# Side-chain swaps in a minibinder against formate dehydrogenase

The target is formate dehydrogenase from Colwelliaceae, possibly a single domain of it.

Target sequence: MLSLKLQNLIKMLNQIAANICLAGDEQQAAVEVAHHIVAFWAKSMKVDVIEYYQSDGEQLLPVSKQALDILIANT

Starting binder sequence: SPERRRAMRRLRRFLEKHGKDAPRVKEAGEEILEIFEAGEVEEAAEKLAYLATEMVILMRSVDPEAARELYRILKDLFGN

All structures here are computer models, and every effect on binding is predicted from them rather than measured.

## Binder helices 3 and 4 around target Phe40

Q: In trial 1, does Y50I+A52K damage the starting design's predicted binding?

A: It does, severely. Binder Tyr50 originally rests against target Asn8 and Met12, and binder Ala52 against target Phe40. After the swaps, the binder cannot be placed reliably. A long, charged lysine may fit poorly beside Phe40, but neither swap is tested alone. The starting design remains the incumbent.

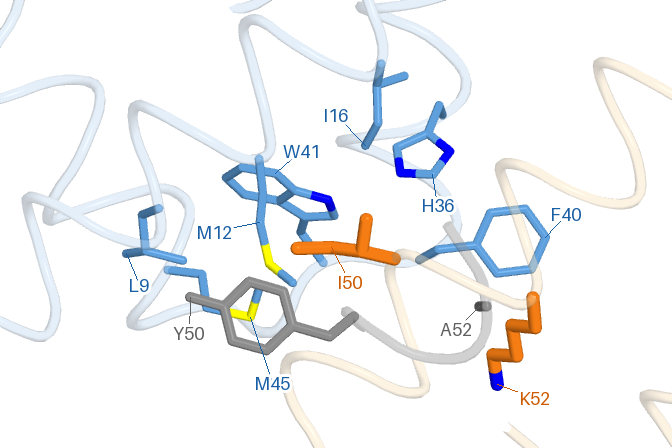
Y50I+A52K near target Met12 and Phe40, with old side chains gray, new ones orange and target residues blue. The close-ups each come from a single predicted structure, whose polar contacts are dashed; the discussion ignores those that don't recur across predictions.

Q: Does S61R+Y71F, trial 2, cost anything in binding?

A: No, predicted binding improves, and this becomes the incumbent. Binder Ser61 has no consistent partner, whereas Arg61 hydrogen-bonds to target Asn19. On binder helix 4, Tyr71 touches target Phe40, and Phe71 adds His35, His36 and Ala39. Either arginine's reach or the ring's broader packing could account for the gain.

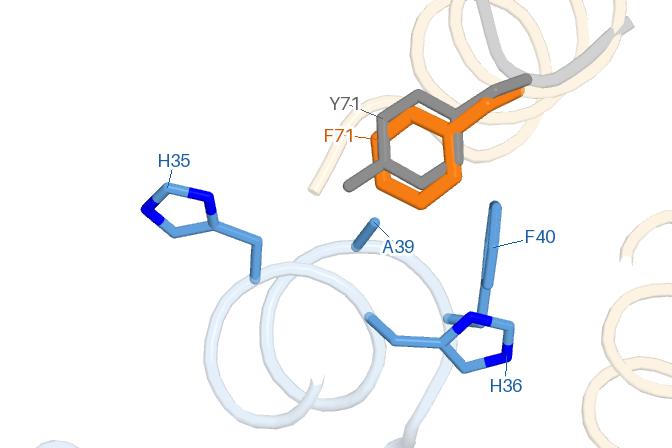
Y71F beside target His35, His36, Ala39 and Phe40.

Q: Would A49W+Y50L, trial 3, bind better or worse than the incumbent?

A: Far worse, by prediction, so it is set aside. Binder Ala49 nestles against target Phe40, Trp41 and Met45, and binder Tyr50 against target Met12. The variant has no dependable bound arrangement. Tryptophan plausibly overfills alanine's space, though the leucine may share the blame.

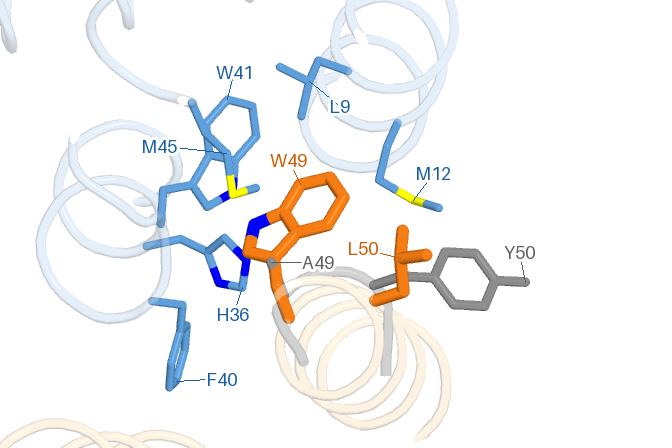
A49W+Y50L near target Met12, Phe40, Trp41 and Met45.

Q: Does A52Y+R60L harm binding in trial 4?

A: It does; predicted binding suffers greatly, and the incumbent stays. Binder Ala52 meets target Phe40 and binder Arg60 forms a salt bridge with target Glu32, but the variant yields no trustworthy complex. Both trials that enlarge position 52 fare badly, which suggests crowding, although each includes another swap.

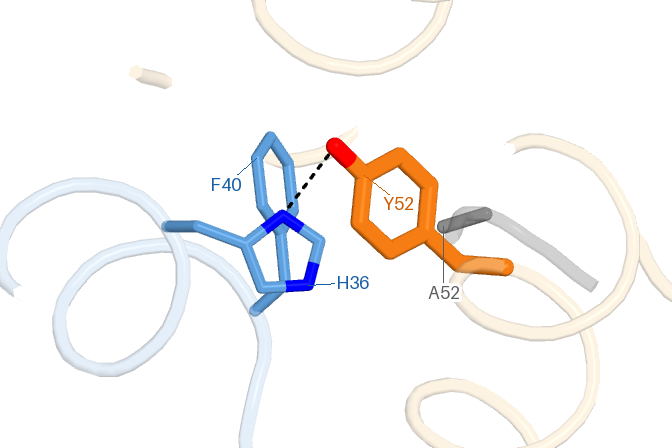
A52Y beside target His36 and Phe40.

## Along binder helix 3

Q: Is there a binding cost to R60K in trial 5?

A: No, there is a large predicted gain, and Lys60 joins the incumbent. Like arginine, it forms a salt bridge with target Glu32. Elsewhere, binder Glu46 picks up target Leu9, while binder Ile57 leaves target Asn19. The binder may settle differently with the slimmer lysine, but these contacts do not explain so large a gain.

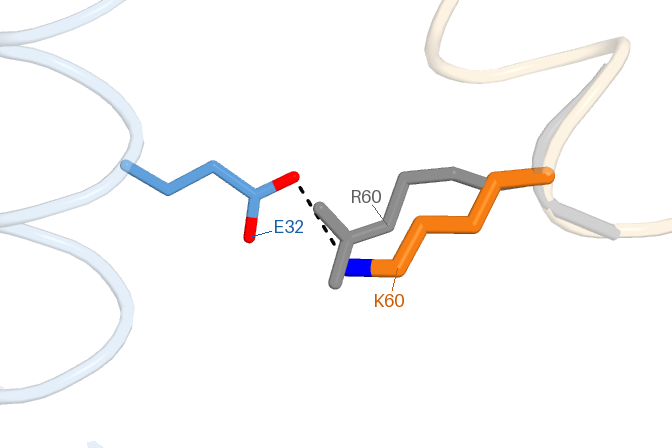
R60K beside target Glu32, with the old binder overlaid on the new pose.

Q: Should E46M+T53S, trial 6, bind better or worse than the incumbent?

A: Better; modelled binding improves, and both swaps carry forward. Binder Glu46 touches target Leu9 and Met45, and Met46 adds Asn8 and Met12. An uncharged, flexible chain probably suits this largely greasy patch. Binder Ser53 keeps threonine's contacts with target Ile16 and His36, including the hydrogen bond to His36. Binder Tyr50, Val56 and Ile57 also gain target Ile16, Phe40 and Asn19, respectively. Neither swap can take sole credit.

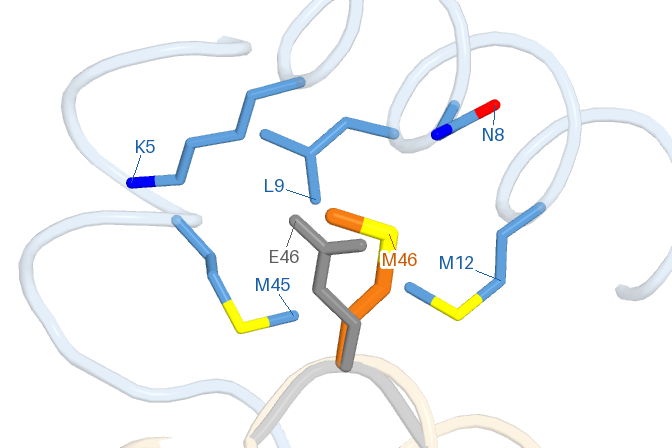
E46M among target Asn8, Leu9, Met12 and Met45.

Q: In trial 7, does Y50W weaken binding?

A: It doesn't; predicted binding is stable, and the incumbent keeps Tyr50. Both rings lie against target Met12 and Ile16, and tryptophan also reaches Gln15. There appears to be room for a larger ring, but little reward.

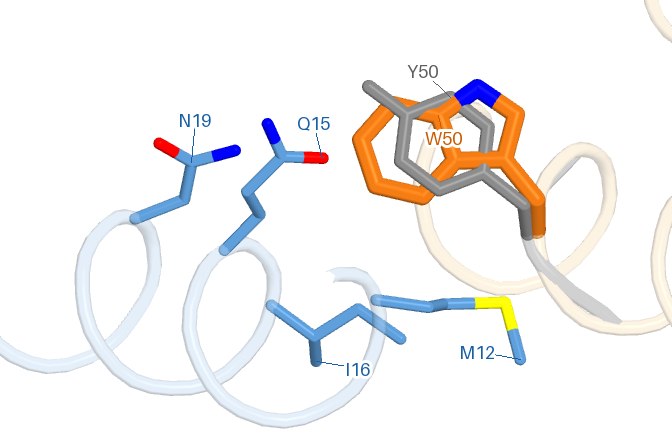
Y50W near target Met12, Gln15, Ile16 and Asn19.

Q: Does V56W+F78M, trial 8, sacrifice any binding?

A: Yes, predicted binding falls steeply, so neither swap is kept. Binder Val56 sits against target His36 and Phe40, whereas Trp56 only grazes Ile20, Glu32 and His36. On helix 4, binder Met78 retains phenylalanine's contact with target Phe40. Binder Ala49 loses target Phe40, binder Tyr50 loses target Ile16, and binder Ser53 loses its hydrogen bond to target His36. Tryptophan may be prying the surfaces apart, though Met78 could contribute.

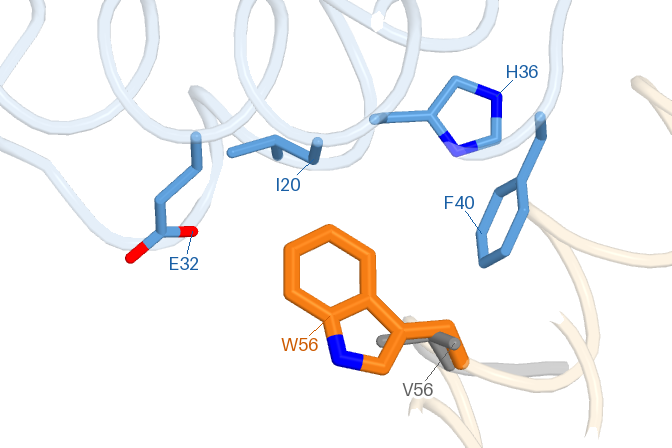
V56W near target Ile20, Glu32, His36 and Phe40.

## Around target Ile20, Glu32 and His35

Q: Is F71Y, trial 9, expected to bind better or worse than the incumbent?

A: Neither; it is about the same, and binder Phe71 stays. Tyrosine keeps target His35, Ala39 and Phe40, drops His36 and hydrogen-bonds to the His35 backbone. Binder Ile57 gains target His36, while binder Asn80 loses a hydrogen bond to the target's Trp41 backbone. The tie hints that S61R matters in trial 2, although the surrounding design now differs.

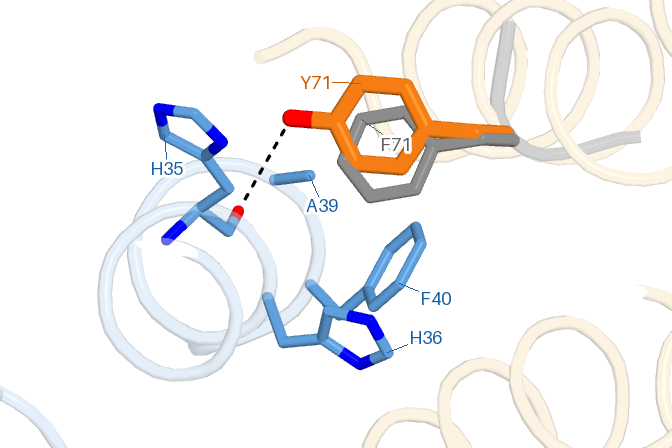
F71Y beside target His35, His36, Ala39 and Phe40.

Q: Does K60E damage binding in trial 10?

A: It doesn't; computed binding holds about level, and Lys60 is retained. The salt bridge to target Glu32 gives way to two neighboring negative charges, which would ordinarily repel. The contacts do not explain the tie, but it suggests that the bridge contributes little.

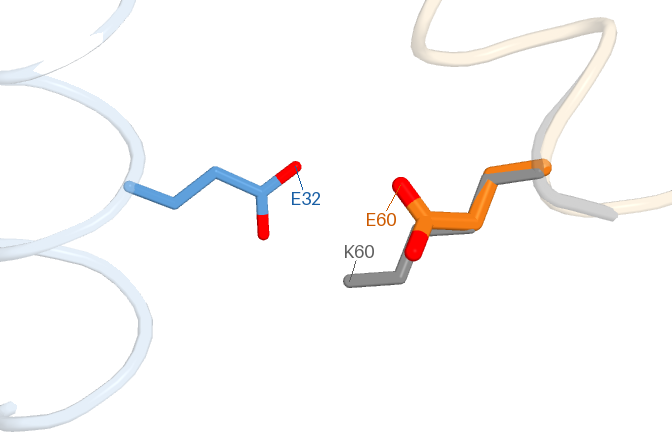
K60E beside target Glu32.

Q: Does I57V, trial 11, cost any binding?

A: No appreciable cost is predicted, and the incumbent stands. Binder Ile57 spans target Ile16, Asn19 and Ile20, while the shorter valine reaches only Ile20. The extra reach seems dispensable.

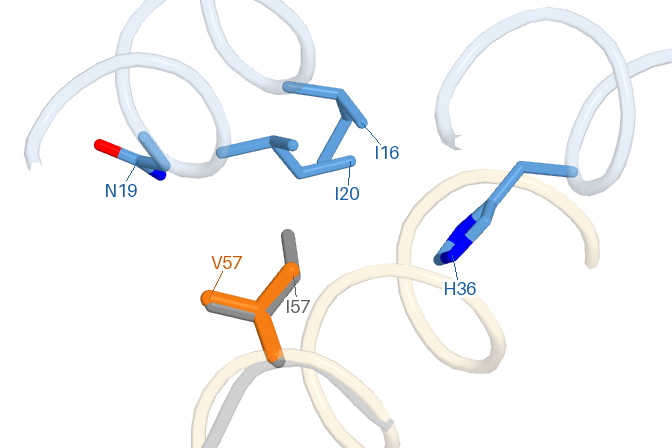
I57V near target Ile16, Asn19, Ile20 and His36.

Q: Would A45L+F71Y, trial 12, bind more tightly or more weakly than the incumbent?

A: Neither, by prediction, and the pair is not adopted. On helix 3, binder Ala45 skims target Ala42 and Met45, while Leu45 settles against Ala42. Binder Tyr71 again hydrogen-bonds to the target's His35 backbone, with the same shifts at binder Ile57 and Asn80 as in trial 9. Since F71Y alone also ties, leucine appears to add little.

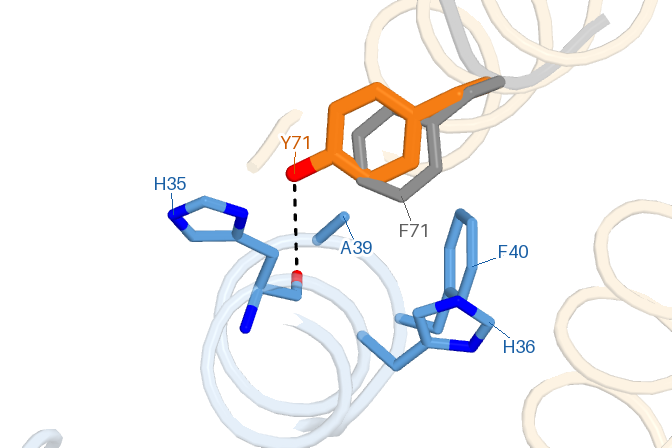
F71Y with target His35, His36, Ala39 and Phe40.

## Facing target Met12, Ile16 and Met45

Q: In trial 13, does A45F+M46G impair binding?

A: It does; predicted binding suffers, and the incumbent remains. Binder Phe45 makes fuller contact with target Ala42 and Met45 than alanine does. However, binder Met46 covers target Asn8, Leu9, Met12 and Met45, while Gly46 only brushes the methionines. Glycine removes packing and can destabilize a helix, making it the likelier, though unproven, cause.

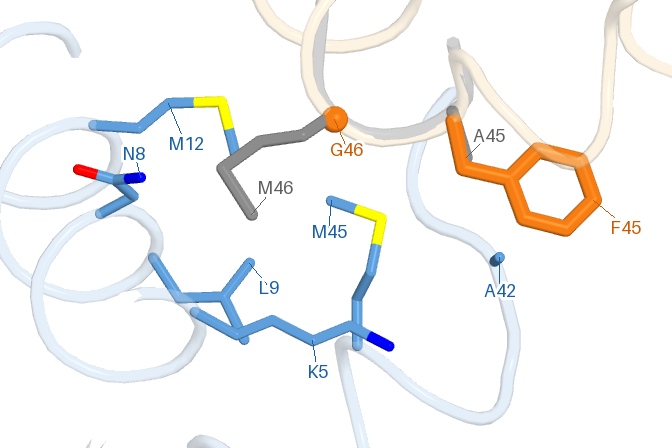
A45F+M46G near target Leu9, Met12, Ala42 and Met45.

Q: Is any binding lost with M46L+Y50H in trial 14?

A: No, modelled binding roughly holds, leaving the incumbent in place. Binder Leu46 keeps methionine's contacts with target Asn8, Leu9 and Met12, but not Met45. Binder His50, like tyrosine, meets target Met12 and Ile16. Another hydrophobic chain and another ring apparently serve about as well together.

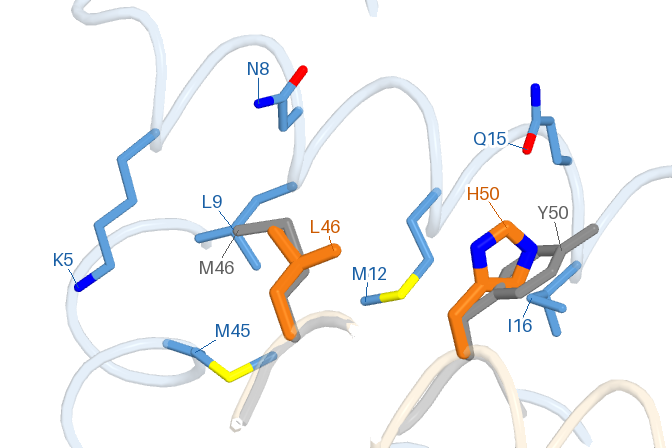
M46L+Y50H near target Asn8, Leu9, Met12 and Ile16.

Q: Should A49E+Y50K, trial 15, bind better or worse than the incumbent?

A: Much worse; predicted binding drops sharply, and the pair is discarded. Binder Ala49 fits against target Met12, Phe40 and Trp41, and binder Tyr50 against target Met12 and Ile16. No reliable placement emerges for the variant. Burying charges against these hydrophobic residues is probably costly.

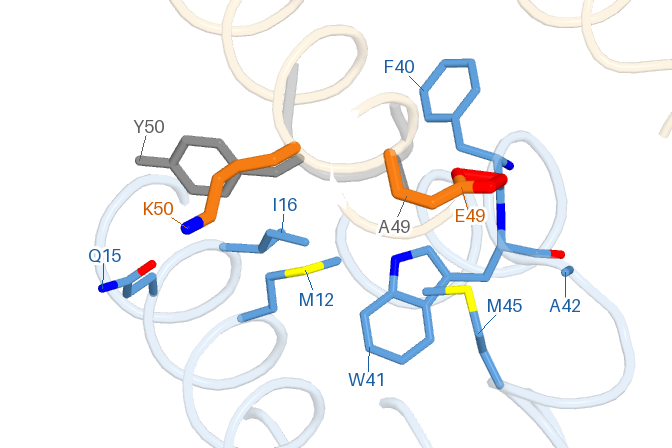
A49E+Y50K near target Met12, Ile16, Phe40 and Trp41.

Q: Does S53D+I57M, trial 16, hurt binding?

A: It does; computed binding weakens, and neither swap is kept. Binder Asp53 retains serine's contact with target Ile16 and hydrogen bond to His36, and adds a bond to Trp41, but loses the packing against His36. Binder Met57 keeps target Ile16 and Asn19 but loses Ile20. Binder Met46 gains target Lys5, while binder Tyr50 loses target Ile16. Stripping water from aspartate, or losing the Ile20 contact, may outweigh the added bond.

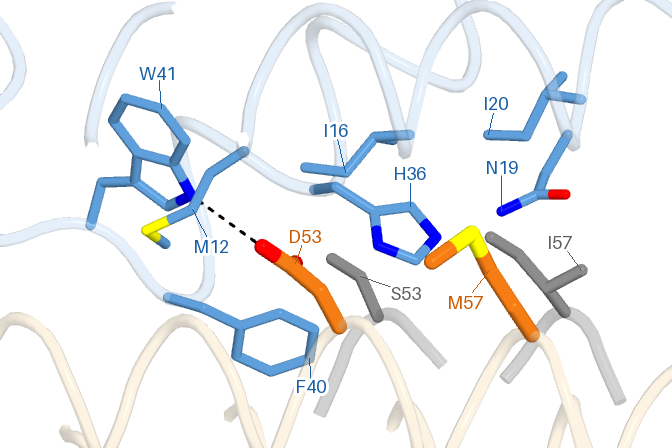
S53D+I57M near target Ile16, Ile20, His36 and Trp41.

## The whole interface

The best design comes from trial 6. It carries E46M+T53S+R60K+S61R+Y71F and is predicted to bind far better than the start, with a confidently modelled interface.

Best binder sequence: SPERRRAMRRLRRFLEKHGKDAPRVKEAGEEILEIFEAGEVEEAAMKLAYLASEMVILMKRVDPEAARELFRILKDLFGN

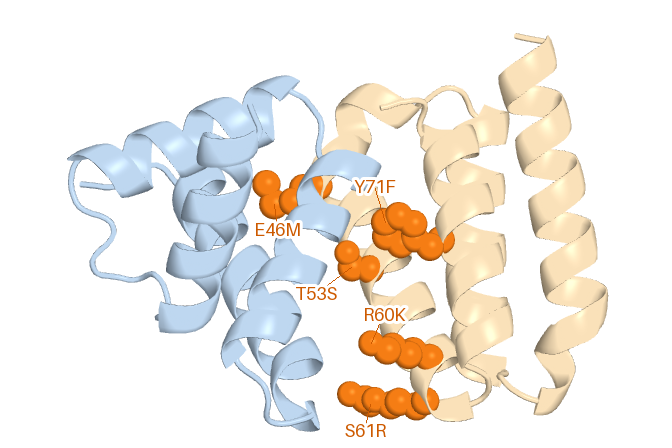
The whole final complex, with the target pale blue, the binder pale orange and side chains that differ from the start as orange spheres.

The predictions favor a mostly hydrophobic face on binder helix 3. Near target His36, Phe40 and Trp41, they favor compact, uncharged binder residues: Ala49, Ala52, Val56 and a hydrogen-bonding Ser53. Toward target Leu9, Met12 and Ile16, they favor methionine or leucine at binder position 46 and a ring at 50, with isoleucine or valine at 57 reaching target Ile20. On binder helix 4, Leu74, Phe78 and either phenylalanine or tyrosine at 71 surround target Phe40, while binder Lys75 and Asn80 meet target Ala39.

At binder position 60, lysine is favored over arginine, yet positive charge appears unnecessary. The predictions argue against bulk at binder positions 49, 52 and 56, charge at 49, 50, 52 and 53, and glycine at 46, although each of these cautions rests on paired swaps.